# Reshaping a minibinder for a DUF1697 protein

The target was a DUF1697 domain-containing protein from Kordiimonadales: MTVWIALFRGINVGGNNIVPMKELRTLLEGIGFSGVQTYIQSGNAVFSSSETSAEKIRTLILKSVEEKFGFTTKIMMLQRDELEAAVSANPFPEGEADPKMLHLFFLGARPENTDLAVFDQWKKDSESIALIGDVFYLHAREGIGRSKTAERAERLLAVSATARNWRSSCKILELAQSV

Starting binder: SILDLVYKYVLTRDQLEAVIDEAIRFFEEAAKSKYPKVKKNAETAAYQSRNFKDELAELSDEDVEELQDEFAPVLKFHRKELKRLIKEGKRNGN

Folding the sequences together gives this model.
Amino acid sequence: MTVWIALFRGINVGGNNIVPMKELRTLLEGIGFSGVQTYIQSGNAVFSSSETSAEKIRTLILKSVEEKFGFTTKIMMLQRDELEAAVSANPFPEGEADPKMLHLFFLGARPENTDLAVFDQWKKDSESIALIGDVFYLHAREGIGRSKTAERAERLLAVSATARNWRSSCKILELAQSV
Amino acid sequence: SILDLVYKYVLTRDQLEAVIDEAIRFFEEAAKSKYPKVKKNAETAAYQSRNFKDELAELSDEDVEELQDEFAPVLKFHRKELKRLIKEGKRNGN
């Protein structure tokens, strides 16, 4: 059995793509996943399955979501040990005291160009960035809401990215460890 | 308005729930509109606001305070939709 994490992108943020979390849990259980739990309306699901292919799991979930809710969304798939490694590798421990200012961007692929100097014209002096493995870390001491670094991360890294703050990342890991 | 306070400050659970409850009351009243687009938009906003409130009830008070950056898109949607419905009400002479 593998413990999986599915991070949804773009659900429940506007008047579209509405997915109640209780219905999402029922949908995932109906596919055959075990130990299904969710965390907050942005769509963070943890579950176990004997399936070892992230692509097959993503495809099953996306198909079921489209059939039940009538829209297509994006899902970032992680295994429990991948999230554990990302949390353990946090290069900005000082940011843990104010978790809403520290964000992990889970990348869909390893960026070809790992030179973060491309961020220099956008990054504020108050911001710190790092790329470790397939995770881009942003400590934005003035918050992420107006961060040009956060806004441009996908374009500058040229890979898909799904962001969660430190508190969310730790809570999702907690749920995955309890499966 | 109380919604402006939400975008400027970290709120307690009680304050945030009061904002959401006021938004729900407004959206549910707007959903009585005889104008179909106003009705549909207000019904959708009310539904999403109630789902958001249900998820808040599952969180600790600490989580509510520390996750407000992740709630911001939902709160921004509430603010925009309330403003839009108020303007449409004035133009339509409800």

All structures and binding changes were predicted computationally, and none was confirmed by measurement.

## Helices 3 and 4 against the target's loops

Round 1 combined Q48→S, N51→L, E55→R and D63→E. Binder Q48 had hydrogen-bonded to the target's N12 and G14 backbone, N51 touched target P20, and E55 met target M21 and Q41. Binder D63 bonded to target Y39 and R167. In a word, the prediction was worse, and by a wide margin. No reliable complex emerged, leaving no way to blame one swap.

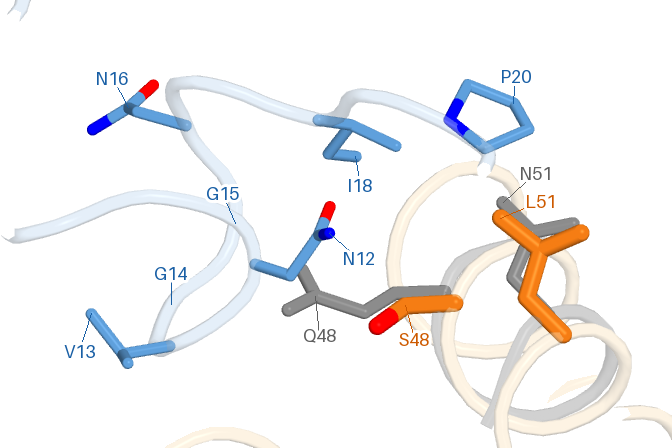
Q48→S and N51→L (old side chains gray, new orange) beside target N12, G14 and P20 (blue). Here and below, any dashes link polar atoms that lie close in one sampled model; the text goes by what most predictions agree on, which may be fewer bonds.

Round 2 tried F77→K, replacing a ring that lay on target G14 and G15. Predicted binding was far weaker than that of the running best, still the starting design, and the binder's placement became uncertain. Glycines expose their backbone, which probably suited a flat ring better than a flexible, charged chain.

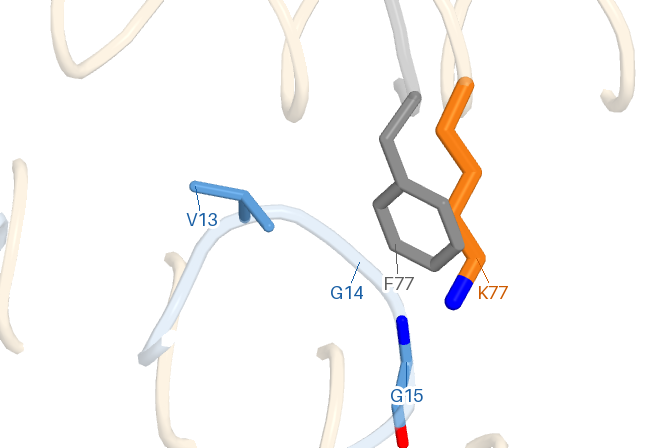
F77→K beside target V13, G14 and G15.

Round 3 paired E55→W, facing target M21 and Q41, with E62→D, at a salt bridge to target R167. Predicted affinity fell sharply, and no dependable arrangement was found. Tryptophan's bulk or aspartate's shorter reach could have been responsible.

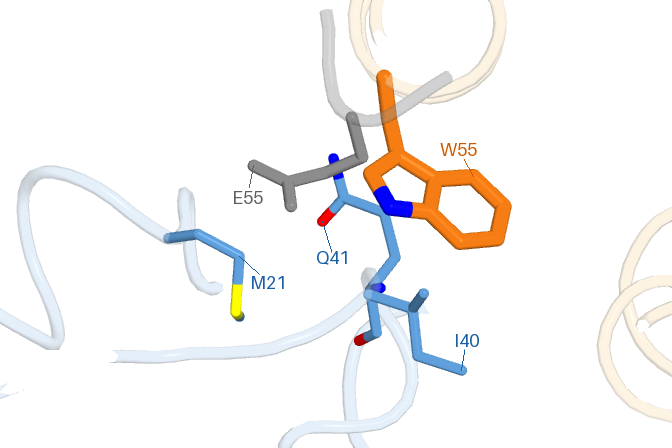
E55→W near target M21, I40 and Q41.

Round 4 made E55→Y alone, again opposite target M21 and Q41. This binder was predicted to stick worse than the running best. Tyrosine traded target M21 for I40, and binder E62 lost target R167, although binder E58 gained a salt bridge to target R25. The large ring may have nudged the binder out of position.

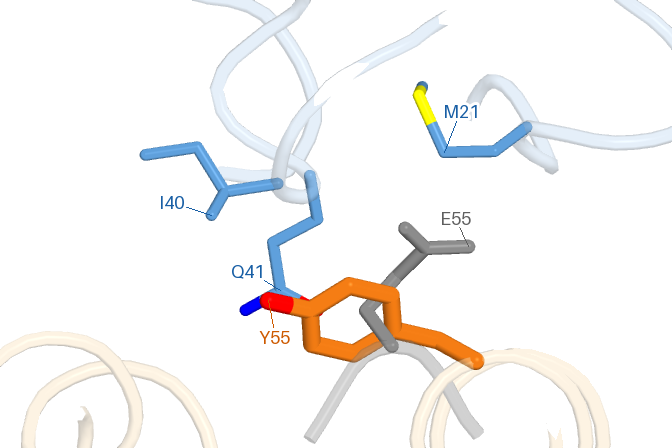
E55→Y with target M21, I40 and Q41.

Round 5 joined N51→Y, beside target P20, with L67→R, whose leucine nestled among target Y39, I40, R167 and S168. Modelling suggested that the pair severely hindered recognition and gave no trustworthy complex. Putting a charge against a partly hydrophobic patch was a plausible cause, though neither swap was isolated.

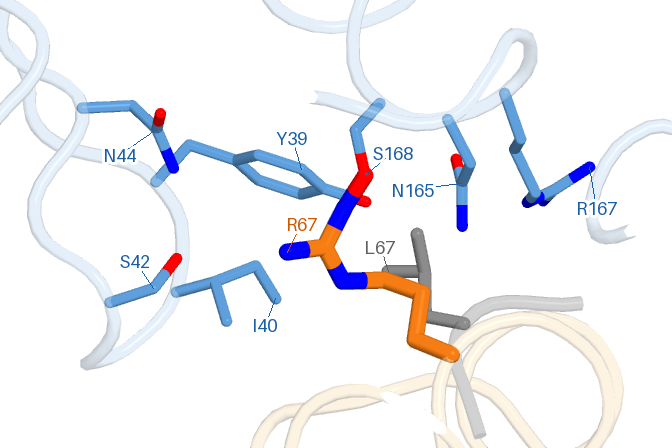
L67→R among target Y39, I40, R167 and S168.

Round 6 tested Y47→R, where tyrosine rested on target I18 and P20. The computed verdict was much worse, with no settled binding position. Those nonpolar target residues probably favored an aromatic face over arginine.

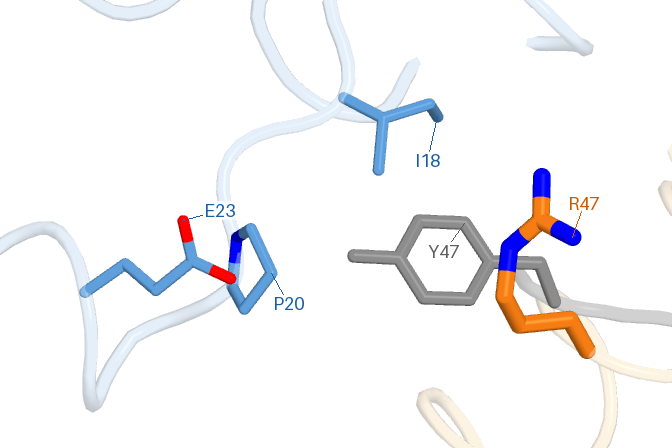
Y47→R near target I18, P20 and E23.

## The connecting loop and its flanking helices

Round 7 made L59→I in the loop between binder helices 3 and 4, where leucine touched target Y39 and I40. Modelled binding was stronger than that of the running best, and the swap was kept. Isoleucine held both contacts, while binder E55 now also reached target I40. Branching nearer the backbone may have improved the fit while preserving hydrophobic character.

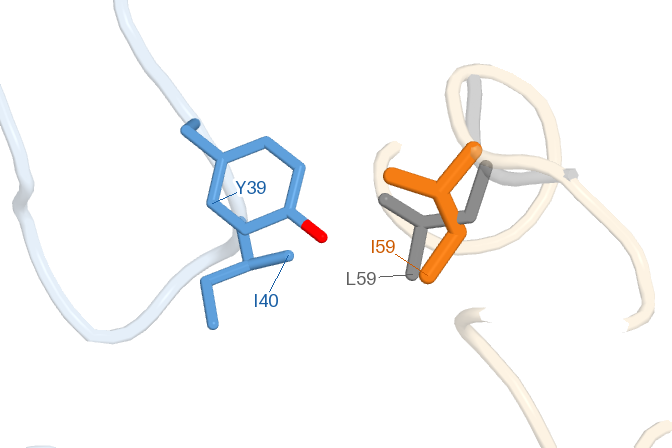
L59→I against target Y39 and I40.

Round 8 combined F52→P, E65→Q, E66→K and E70→S. Binder F52 had leaned on target Q41, and E65 grazed target K100. Binder E66 touched target P99 and R167, while E70 hydrogen-bonded to target N165 and S168. Predicted affinity dropped steeply, and new contacts could not be assigned. Proline may have disrupted helix 3, and lysine may have repelled target R167.

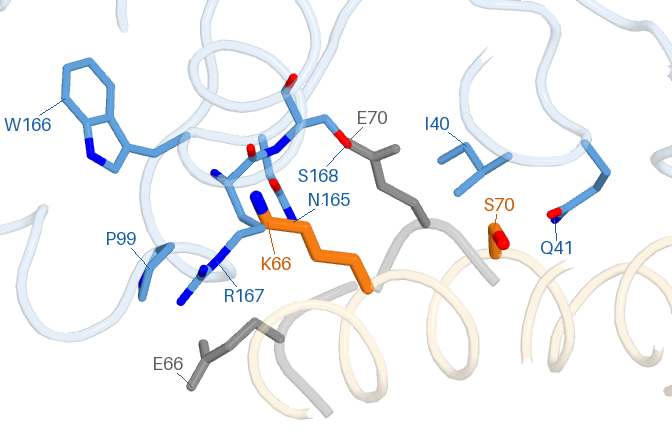
E70→S and E66→K near target P99, N165, R167 and S168.

Round 9 paired Q48→P, at the hydrogen bonds to target N12 and G14, with E55→Q, over target M21, I40 and Q41. The variant was expected to hold less well than the running best. Proline touched target G15 and I18 without those bonds, and glutamine lost target I40. Proline's inability to donate a hydrogen bond offered one explanation.

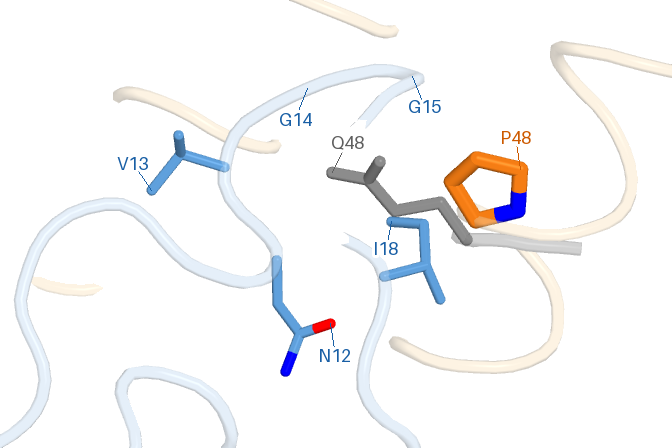
Q48→P beside target N12, G14, G15 and I18.

## Helix 4 around target N165 and R167

Round 10 introduced R13→K, A30→G, E66→D and H78→Y. Of these binder residues, only E66 had steady contacts, meeting target P99, N165 and R167 while lying near the like-charged target D98. The model suggested enhanced recognition, and all four swaps were carried forward. Aspartate gained a salt bridge to target R167 and no longer sat close to D98. Better charge pairing was a likely contributor, but the other swaps could also have mattered.

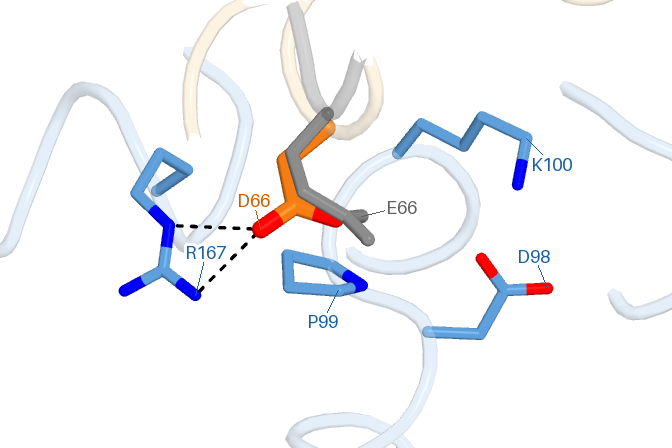
E66→D with target D98, P99 and R167.

Round 11 tried D69→M and E70→Q. Binder D69 had hydrogen-bonded to target H103 and N165, and E70 to target N165 and S168. The predicted effect was roughly neutral, so the running best stayed. Methionine kept only a contact with target K100, while glutamine bonded to target S42 and the Q41 backbone. The new bonds may have offset those lost.

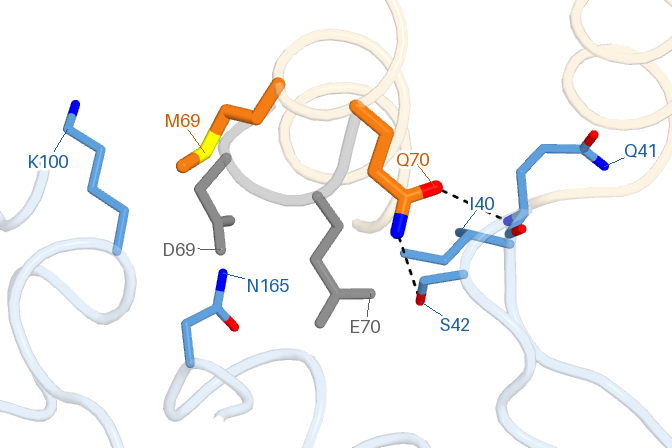
E70→Q and D69→M near target Q41, S42, K100 and N165.

Round 12 made E70→Y alone, replacing the same partner of target N165 and S168. Computed binding was far weaker than that of the running best, with no credible docked structure. Since glutamine had been tolerated alongside D69→M, ring size seemed a likelier problem than lost charge.

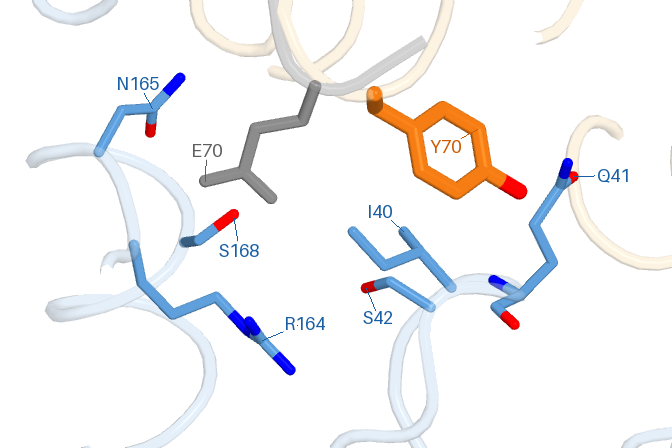
E70→Y among target Q41, S42, N165 and S168.

## The target's glycine loop and the span to R167

Round 13 paired Q48→H with D63→E. Binder Q48 by now bonded to the backbone of target N12, V13 and G15, while binder D63 bonded to target Y39 and formed salt bridges with target R167 and K171. Predicted affinity went up, and both swaps were kept. Histidine retained the bond to target N12 and touched I18. Glutamate bonded to and lay against target Y39 but lost the salt bridges. These contacts did not readily explain the gain.

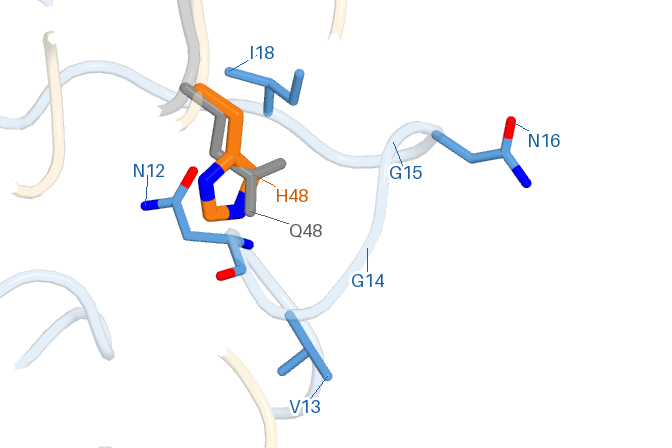
Q48→H beside target N12, V13, G15 and I18.

Round 14 combined Y47→F, H48→E, E65→Q and D69→L. In order, the old residues had met target I18 and P20, bonded to N12, brushed K100, and bonded to H103 and N165. The variant was predicted to stick far worse than the running best. Phenylalanine lost target I18, glutamate bonded to target G15 instead of N12, and leucine moved to target I144 and G145. Binder L67 also lost target Y39 and R167, suggesting a widespread loosening.

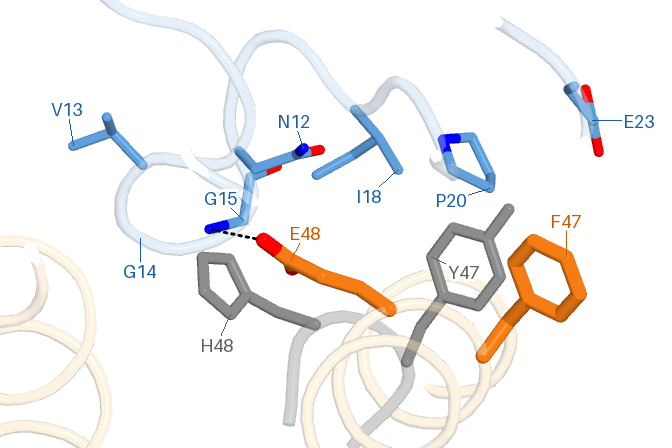
H48→E and Y47→F near target N12, G15, I18 and P20.

Round 15 tested E55→T, over target M21, I40 and Q41. Modelling suggested essentially unchanged recognition, and the swap was not kept. Threonine preserved those contacts, so fit probably mattered more here than negative charge.

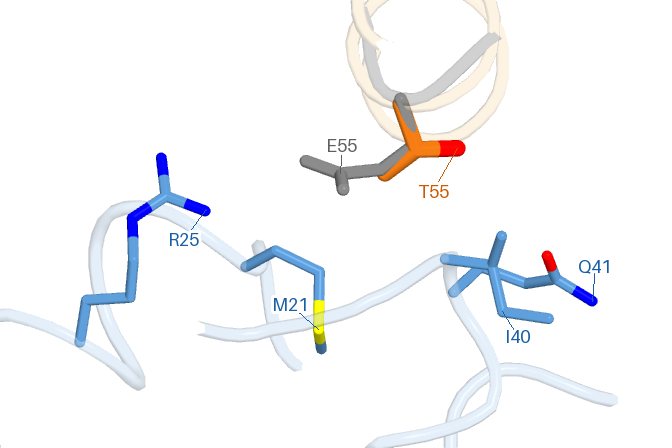
E55→T with target M21, R25, I40 and Q41.

Round 16 brought together F52→T, E55→D, D66→F and E70→Y. Binder F52 and E55 had both touched target Q41, D66 paired with target R167, and E70 bonded to target N165 and S168. Summed up briefly, the prediction was far worse. No reliable interface was modelled, as with E70→Y alone, so little could be learned about the other swaps.

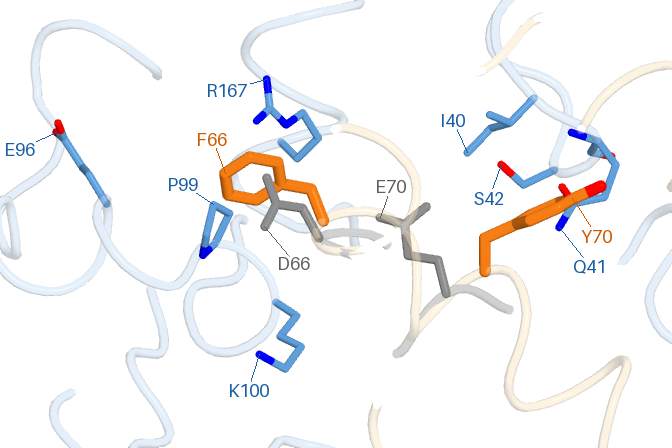
E70→Y and D66→F near target Q41, S42, P99 and R167.

Round 17 paired Y47→H, on target I18 and P20, with D66→I, at the salt bridge to target R167. Predicted binding was much weaker than that of the running best. Histidine only skimmed target E23, and isoleucine touched target P99, K100 and R167 with no salt bridge. Losing either the nonpolar contact or the charge pair could have contributed.

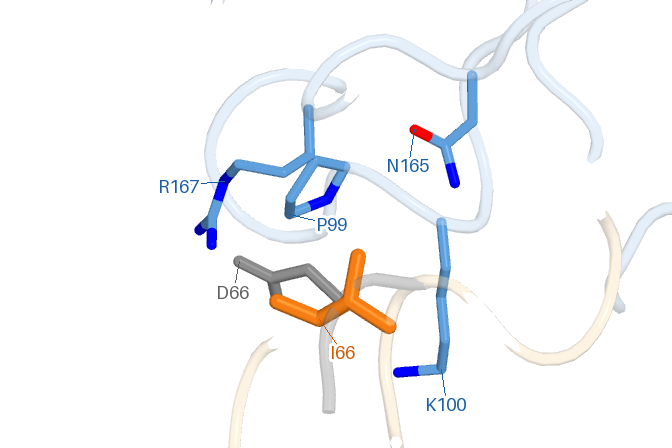
D66→I beside target P99, K100, N165 and R167.

## The whole interface

The best design came from round 13 and was predicted to bind far better than the start. It carried R13→K, A30→G, Q48→H, L59→I, D63→E, E66→D and H78→Y.

Final binder: SILDLVYKYVLTKDQLEAVIDEAIRFFEEGAKSKYPKVKKNAETAAYHSRNFKDELAEISDEEVEDLQDEFAPVLKFYRKELKRLIKEGKRNGN

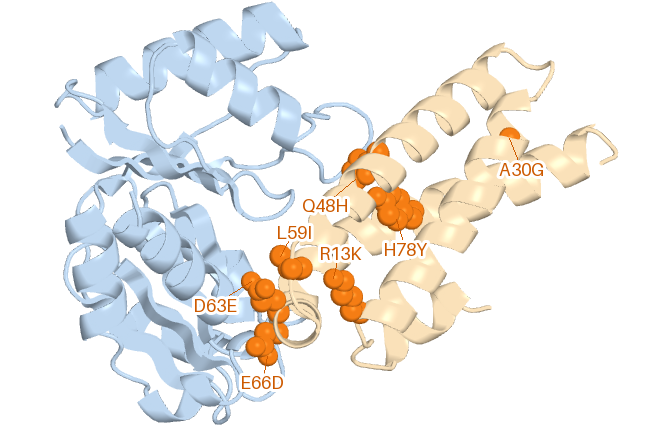
The final complex, with the target pale blue, the binder pale orange and side chains changed from the start as orange spheres.

The predictions favored aromatic rings at binder 47, over target I18 and P20, and at binder 77, over target G14 and G15. They also favored hydrophobic side chains against target Y39 and I40, with isoleucine preferred to leucine at binder 59 and leucine retained at 67.

Among polar positions, the favored design had histidine at binder 48 for the target's N12 backbone, glutamate at 63 for target Y39, and acids at 62 and 66 for target R167, though none was tested alone. Binder D69 and E70 supplied hydrogen bonds around target N165, and binder 55 accepted either glutamate or threonine.

Single swaps argued against arginine at binder 47, lysine at 77 and tyrosine at 55 or 70. Less certainly, because the swaps came in groups, the predictions discouraged proline in helix 3 and positive charges facing target R167.